Swapping residues in an antibody against a DUF1922 protein

The target was a DUF1922 domain-containing protein from the TACK group, with this sequence: MTKWKRFSDVNAMTAFVIVGCQKCGGLSVAKIGQKTKMCPYCGTRIRLDKAKRLASANNAREASIILRKLKEKAAEKR

The starting antibody Fv, numbered sequentially along its heavy (H:) and light (L:) chains, was: VH: QVQLVQSGAEVKKPGASVKVSCKAFGYTFTSYGIHWVRQAPGQGLEWVGWINPGSGKTNYAQKFQGRVTMTRDTSISTAYMELSRLRSDDTAVYYCARPDDAFGSLDIWGQGTMVTVSS VL: DIQMTQSPSSVSASVGDRVTIACRASESIDDQLNWYQQRPGKAPQLLIYAANELESGVPSRFSGSGSGTDFTLTINSLQPEDFATYYCQQNQNFPHTFGGGTKLEIK

Here is the predicted structure of the unmutated complex.
């Protein structure tokens, strides 16, 4: 058994993703590996293995900052 | 400074109604939900319901269906919870709380409103 | 509705002790589990969200673990200010039910 598998296994940089709700478009955050979540805006269940990922982050604090930035950009386009 | 400020304590008789207000400061009111949570004296936390202030959509715990109404006035950034046909076991502190928009956890709480229902 | 069962209902411990509090969900809630601290006469305060993420400003002696149905809150090196009641809450499905609480008394 070589060490190559162990080295490649640690190359993941992403712990969190920003996702959009398919019903209301509201943006929220999920951890990598989470299966579903309730949209905090409309209550619709989001399937996270099928959801579009708008951005990613290494930790929860970074994810919240990116989410805020994405929401600000969306407001400017309106 | 993000905060939620609630209306003052209420004393009511059984059968009456109470309407508690929750005014939001320091953030865009319609961009976050508002949850209502109560706590009877010496007891645990009990989820009452939720409102989306943007759409007015609500969800209530089953035990309160038909007795609770959650509303809001977006012009003054204020959410309301009205509970009707009050009983003595409705005596509790009523909290409003805002969920984090990323994770849905309740990171901002109002100071609570004591509602006492007695003969 | 998802029932949240919390144990123990109370615990008495000394400063410096390690305390663990358990929370069990009646069905899988993935990582959608929050922990709150409530000091007497005060509103609850968020400690941990998403099972194991510390809220800003929360001391590192607090930690959360678990996923699915079984979760724990651990307080390492208990301090006098940790005298409070602790609640778990799931936010996977409405209603966002709370556990029954654990009252932590400092000897």
């Amino acid at each position: 058994m070589t060490k190559w598998k162990r080295f490649s296994d640690v190359n993941a940089m992403t712990a969190f993703v920003i996702v959009g709700c398919q019903k209301c478009g509201g943006l929220s955050v999920a951890k990598i590996g989470q299966k579903t979540k309730m949209c905090p805006y409309c209550g619709t269940r989001i399937r996270l293995d099928k959801a579009k990922r708008l951005a990613s982050a290494n930790n929860a604090r970074e994810a919240s900052i990116i989410l805020r930035k994405l929401k600000e950009k969306a407001a400017e386009k309106r | 400074q993000v905060q939620l400020v609630q209306s003052g304590a209420e004393v009511k008789k059984p059968g009456a109604s109470v309407k508690v207000s929750c005014k939001a400061f320091g953030y865009t009111f319609t961009s976050y939900g508002i949850h209502w949570v109560r706590q009877a004296p010496g007891q645990g936390l009990e989820w009452v319901g939720w409102i989306n202030p943007g759409s007015g959509k609500t969800n209530y715990a089953q035990k309160f269906q038909g007795r609770v109404t959650m509303t809001r006035d977006t012009s003054i950034s204020t959410a309301y919870m009205e509970l009707s046909r009050l009983r003595s076991d409705d005596t509790a502190v009523y909290y409003c709380a805002r969920p984090d928009d990323a994770f849905g956890s309740l990171d901002i709480w109002g100071q609570g409103t004591m509602v006492t229902v007695s003969s | 509705d998802i029932q949240m069962t919390q144990s123990p209902s109370s615990v008495s411990a000394s400063v410096g002790d390690r305390v663990t509090i358990a929370c069990r969900a009646s069905e899988s809630i993935d990582d959608q589990l929050n922990w709150y601290q409530q000091r007497p006469g005060k509103a609850p305060q968020l400690l941990i969200y998403a099972a194991n993420e510390l809220e800003s400003g929360v001391p590192s002696r607090f930690s959360g673990s678990g996923s699915g149905t079984d979760f724990t809150l651990t307080i390492n090196s208990l301090q006098p200010e940790d005298f409070a009641t602790y609640y778990c809450q799931q936010n996977q499905n409405f209603p966002h039910t709370f556990g029954g609480g654990t009252k932590l008394e400092i000897k």

All the structures and binding effects described here were predicted by computer, and none was measured.

The first candidate introduced H:D101Y, and the result was a decline in predicted binding. In the parent, meaning the best design so far, this CDR-H3 aspartate lay against target Y41 and formed a salt bridge with target K71. The tyrosine version could not be placed reliably on the target. Losing the negative charge opposite the lysine was a likely cause, though the extra bulk may also have mattered.

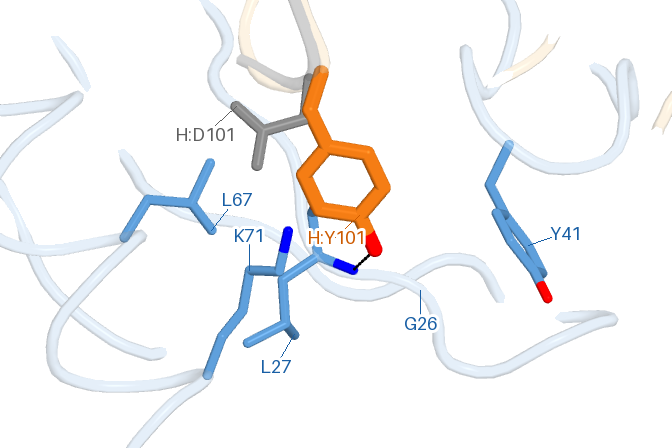
H:D101Y, with the old side chain in gray, the new one in orange and target residues, including Y41, L67 and K71, in blue. Only one of the repeated predictions is pictured each time, with dashes for its possible hydrogen bonds; the text follows the consensus of the predictions, so the two can differ.

The swap L:E53M underperformed the parent by a wide margin in the predictions. The CDR-L2 glutamate had rested against target F16 and A60 while pairing with target K31, and without it no dependable complex emerged. Methionine could in principle offer similar nonpolar contact, which pointed to the missing salt bridge as the problem.

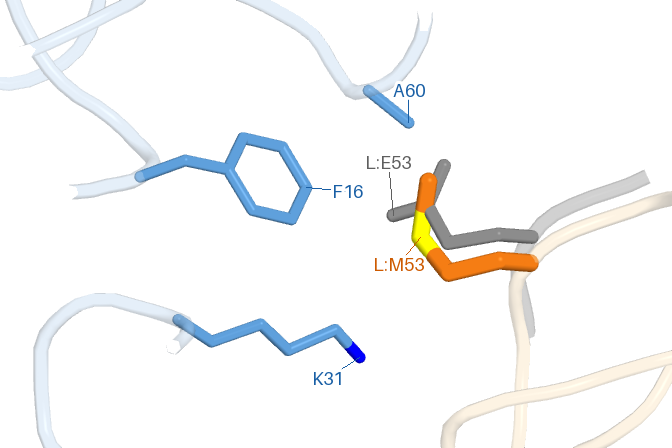
L:E53M beside target F16, K31 and A60.

With L:Q32T, the modelled association seemed to hold. Glutamine at this CDR-L1 position only grazed target Q34, and the shorter threonine did the same, so there was probably little to lose. Elsewhere, L:H96 gained contact with target M38 without any net benefit, and the parent was kept.

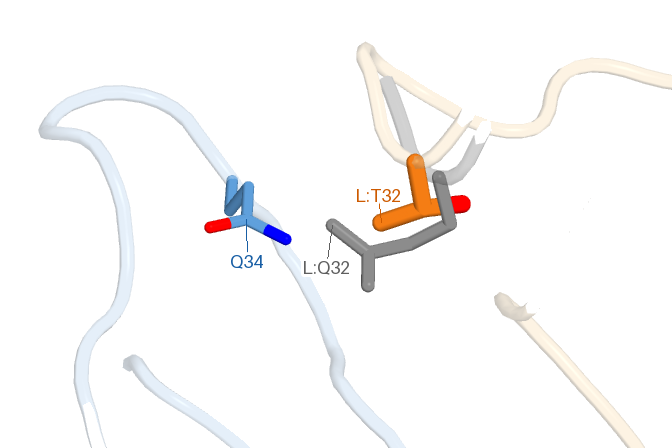
L:Q32T next to target Q34.

For L:N93V, the computed verdict was a neutral change. The CDR-L3 asparagine had hydrogen-bonded to target R45, which valine merely brushed. The neighbouring L:Q92 also lost its backbone hydrogen bond to that arginine, while L:H96 picked up contact with target M38. Either those bonds were worth little or the new contact offset them. The swap was not adopted.

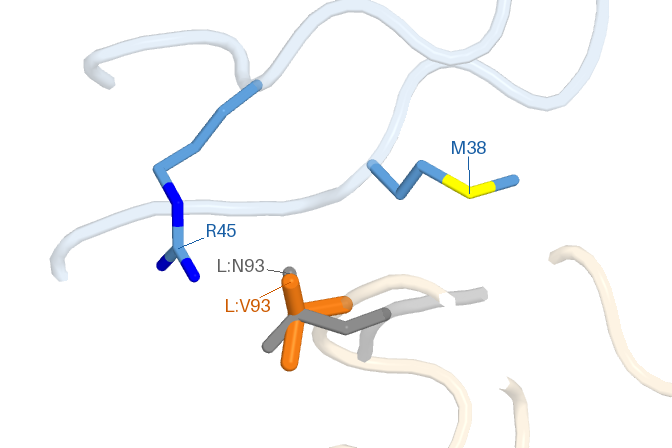
L:N93V with target M38 and R45.

Introducing L:A50D brought a drop in predicted binding. This CDR-L2 alanine had hydrogen-bonded to target K31 through its backbone. An acid near a lysine might sound attractive, but the candidate had no clear bound arrangement. With L:D31 and L:E53 already beside that lysine, another carboxylate may have been crowded or repelled.

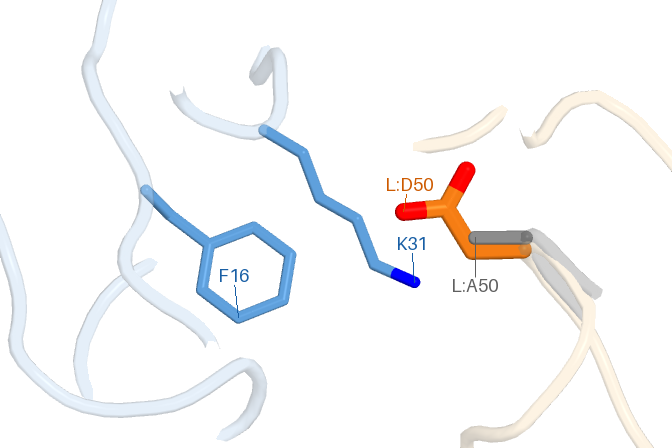
L:A50D near target F16 and K31.

The candidate carrying H:W50Y matched the parent in predicted binding. The CDR-H2 tryptophan had lain against target Y41 and C42, whereas tyrosine hydrogen-bonded to the backbone of target P40 and Y41. A smaller aromatic ring with a hydroxyl apparently made a fair trade of packing for polar contact, and tryptophan stayed.

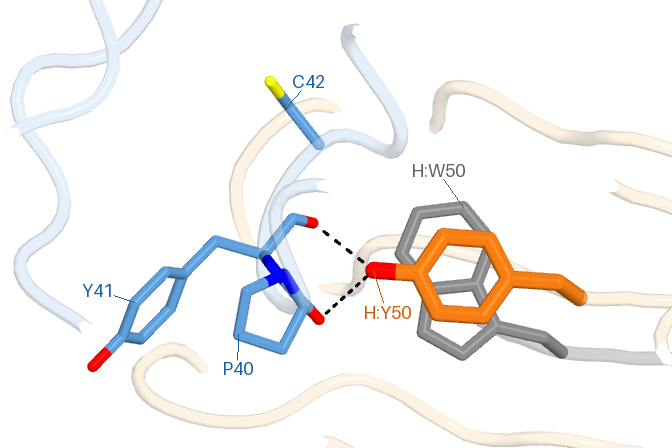
H:W50Y beside target P40, Y41 and C42.

With H:W50G, the modelled association seemed to deteriorate. Glycine removed the entire side chain that had covered target Y41 and C42, and the antibody's placement became uncertain. Unlike tyrosine, it offered nothing in exchange for the lost ring, and it may also have loosened the local backbone.

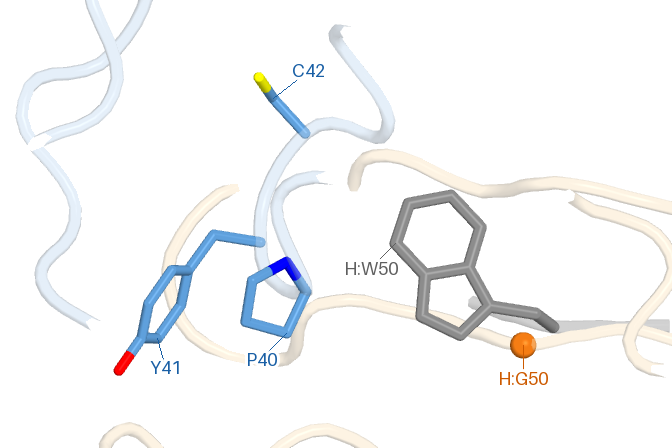
H:W50G and the target stretch from P40 to C42.

H:W50V amounted to a large predicted setback, again without a trustworthy complex. Valine is hydrophobic, but its short, branched side chain probably could not reach target Y41 and C42 as tryptophan had. Together, the swaps here suggested a need for an aromatic ring. The contacts did not explain why valine fared worse than glycine.

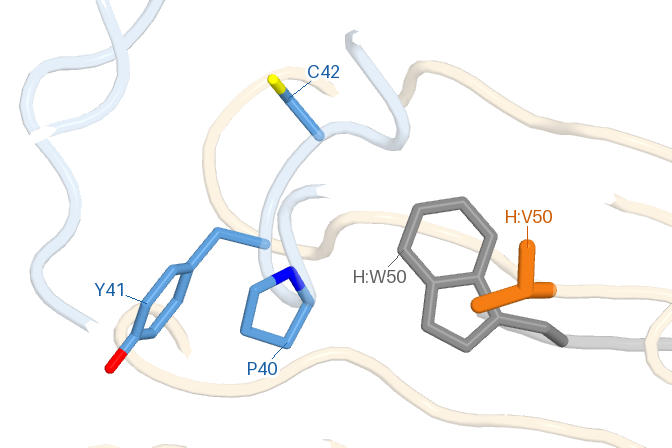
H:W50V with target P40, Y41 and C42.

Putting in L:N93S produced no real shift in predicted binding, and the parent stood. Serine gave up the asparagine's hydrogen bond to target R45 and kept only a glancing contact. Since both a polar and a nonpolar replacement had shed this bond at no evident cost, it probably contributed little.

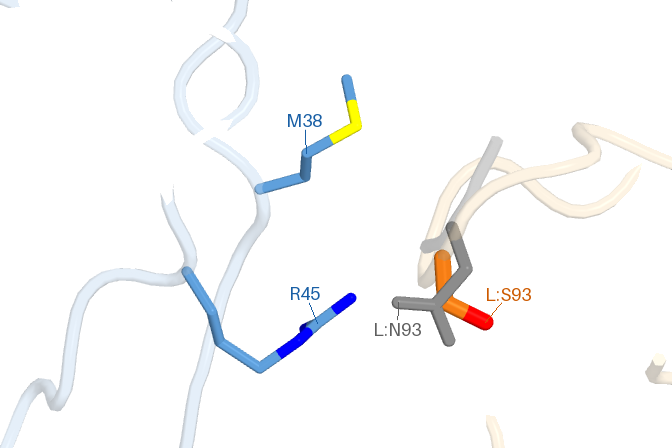
L:N93S near target M38 and R45.

H:F103K fell far short of the parent in computed binding. The CDR-H3 phenylalanine had nestled against target F16, V29 and A60, a nonpolar patch where strands meet a helix. The lysine version found no convincing fit. It removed the ring and would have put a charge on a greasy surface, either of which could account for the damage.

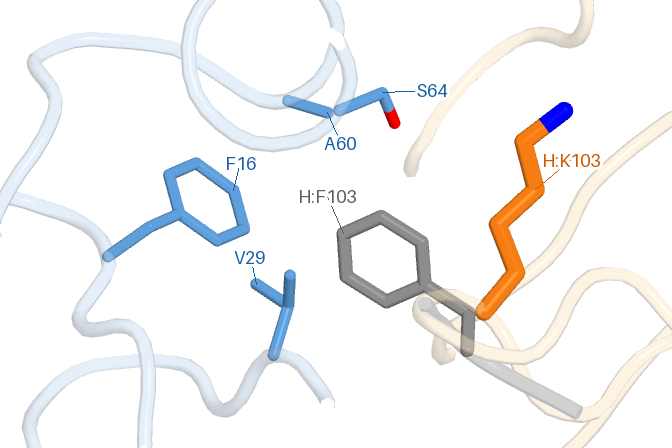
H:F103K laid onto the parent's pose, with target F16, V29, A60 and S64.

With L:Y49H, the predicted association seemed to deteriorate sharply. This tyrosine belonged to the framework, outside the CDR loops, yet it pressed against target A60. Histidine left the binding geometry unresolved. Its smaller, more polar ring may have covered the patch poorly or given nearby loops less support, though so modest a contact did not fully explain the size of the loss.

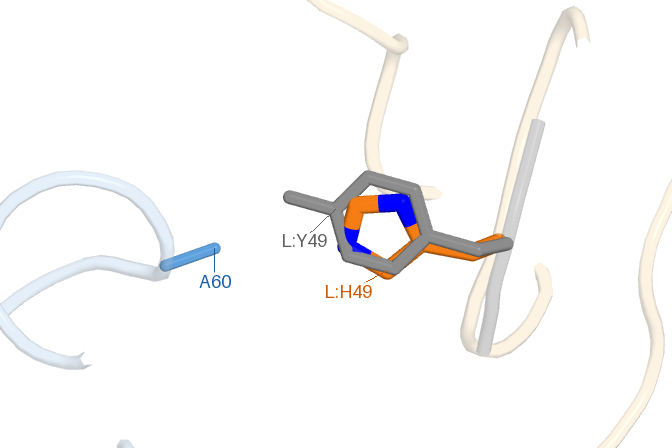
L:Y49H next to target A60.

For H:G104N, the computed verdict was an improvement. Glycine at this CDR-H3 position had made no lasting contact with the target, whereas asparagine reached target P40 and settled against it. The side chain plausibly filled unused space right next to H:F103. This candidate became the parent.

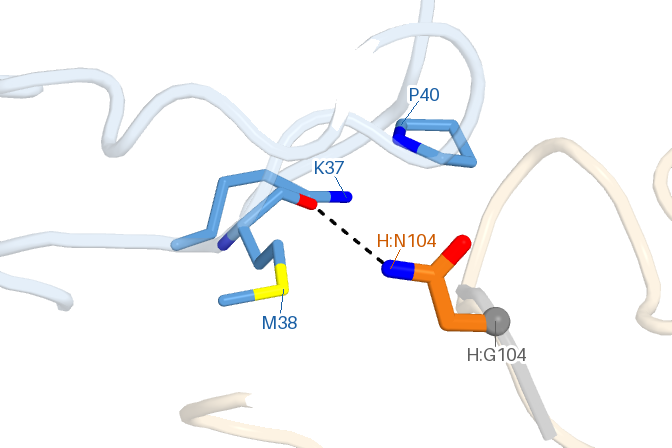
H:G104N with target K37, M38 and P40.

Adding H:N52Y gave a further gain in predicted binding. The CDR-H2 asparagine had hydrogen-bonded to the backbone of target Y41, and tyrosine instead leaned against that residue. A broad aromatic surface was apparently worth more here than the polar bond it replaced. The swap was carried forward, making the parent H:N52Y/H:G104N.

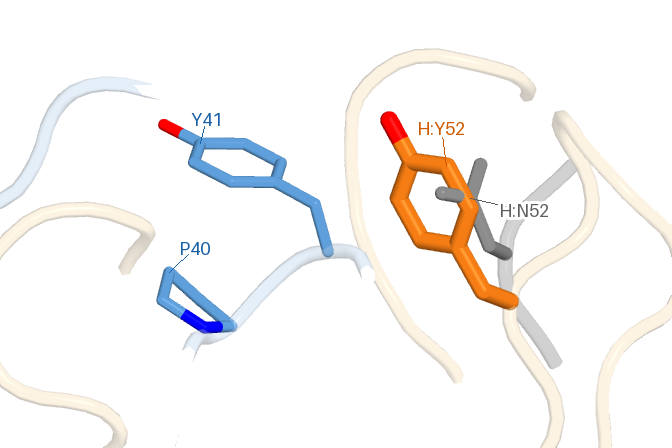
H:N52Y beside target P40 and Y41.

L:D30L underperformed this new parent in the predictions. The CDR-L1 aspartate had sat against target Q34 and hydrogen-bonded to the backbone of target K35. Leucine, whose side chain cannot make such a bond, only skimmed target Q34, K35 and T36. L:D31 gained a hydrogen bond to target Q34, but H:W50 lost its packing with target Y41, as did H:K57 with target C42, suggesting that the disturbance spread across the interface.

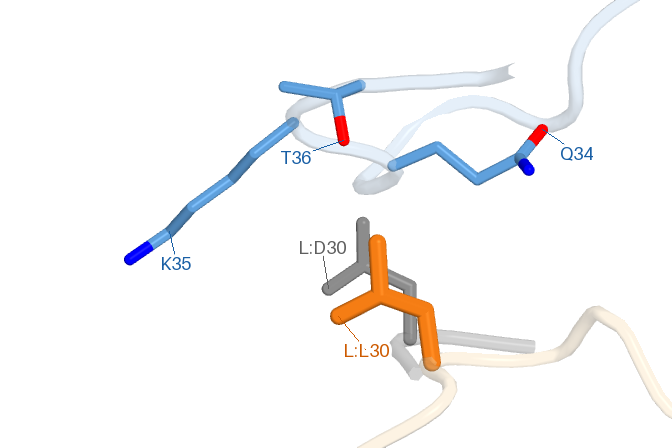
L:D30L along target Q34, K35 and T36.

With H:Y52V, the modelled association seemed to weaken. Valine still touched target Y41, but H:W50 traded its contact with that residue for one with target G43, and H:K57 no longer lay against target C42. The tyrosine ring may therefore have helped seat its neighbours as well as supplying surface of its own. It was retained.

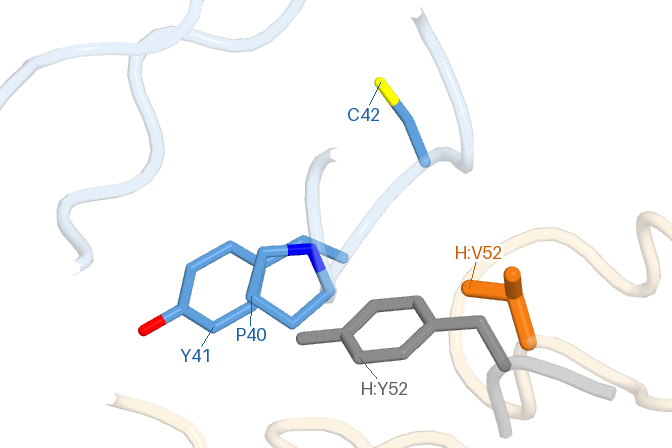
H:Y52V near target P40, Y41 and C42.

H:P99Q came out as a predicted improvement. Proline near the base of CDR-H3 had no consistent contact with the target. Glutamine extended to target P40, lying against it and hydrogen-bonding to its backbone. A slender side chain tipped with an amide seemed well suited to reaching that carbonyl, and the swap joined the parent.

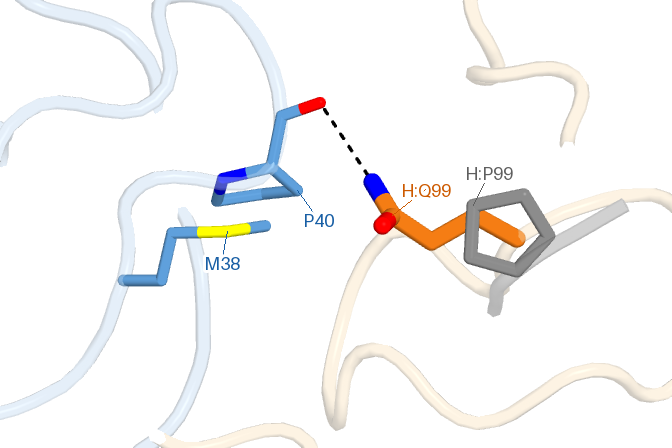
H:P99Q with target M38 and P40.

Introducing H:Q99F led to a steep decline in predicted binding, so glutamine stayed. Phenylalanine could not reproduce the side-chain hydrogen bond to target P40, and no reliable complex was obtained. Proline had lacked that bond too and still allowed a defined interface, so the rigid ring was probably also too bulky for the space.

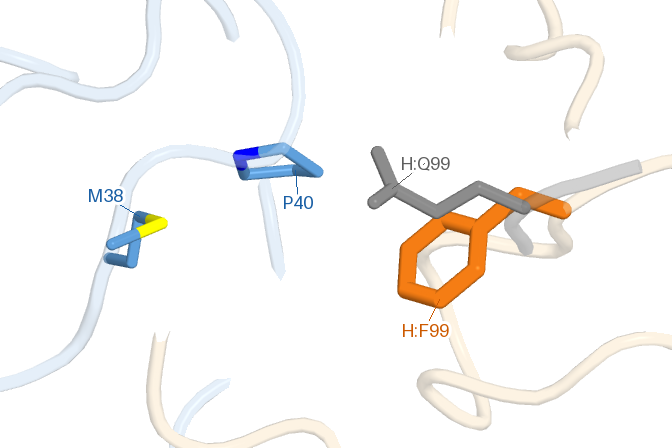
H:Q99F beside target M38 and P40.

The best design overall was H:N52Y/H:P99Q/H:G104N, which had a confidently modelled interface and was predicted to bind far better than the start. Its sequence was: VH: QVQLVQSGAEVKKPGASVKVSCKAFGYTFTSYGIHWVRQAPGQGLEWVGWIYPGSGKTNYAQKFQGRVTMTRDTSISTAYMELSRLRSDDTAVYYCARQDDAFNSLDIWGQGTMVTVSS VL: DIQMTQSPSSVSASVGDRVTIACRASESIDDQLNWYQQRPGKAPQLLIYAANELESGVPSRFSGSGSGTDFTLTINSLQPEDFATYYCQQNQNFPHTFGGGTKLEIK

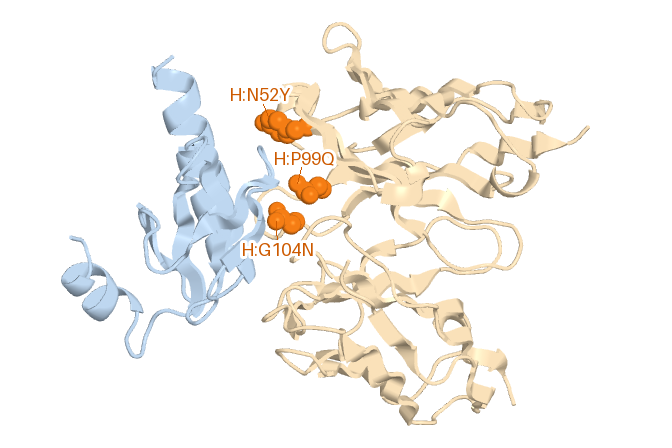
The whole final complex, with the target in pale blue, the antibody in pale orange and the side chains of H:N52Y/H:P99Q/H:G104N as orange spheres.

The predictions favored close coverage of the target loop around P40 and Y41. That meant aromatic rings at H:50, where tryptophan or tyrosine served, and at H:52, where tyrosine did best. It also meant amides at H:Q99 and H:N104. In the final model both lay against target P40, and they hydrogen-bonded to the backbones of target P40 and M38, respectively.

They also favored keeping H:F103 on the nonpolar patch of target F16, V29 and A60, with L:Y49 alongside. Acids were preferred at H:D101 and L:E53, opposite target K71 and K31, and at L:D30, by the backbone of target K35. L:32 and L:93 tolerated the swaps tried. The changes to avoid, as modelled, were neutralizing those acids, putting a charge on the nonpolar patch, shrinking L:Y49 to histidine, stripping the rings from H:50 or H:52, adding another acid at L:50 and placing a bulky ring at H:99.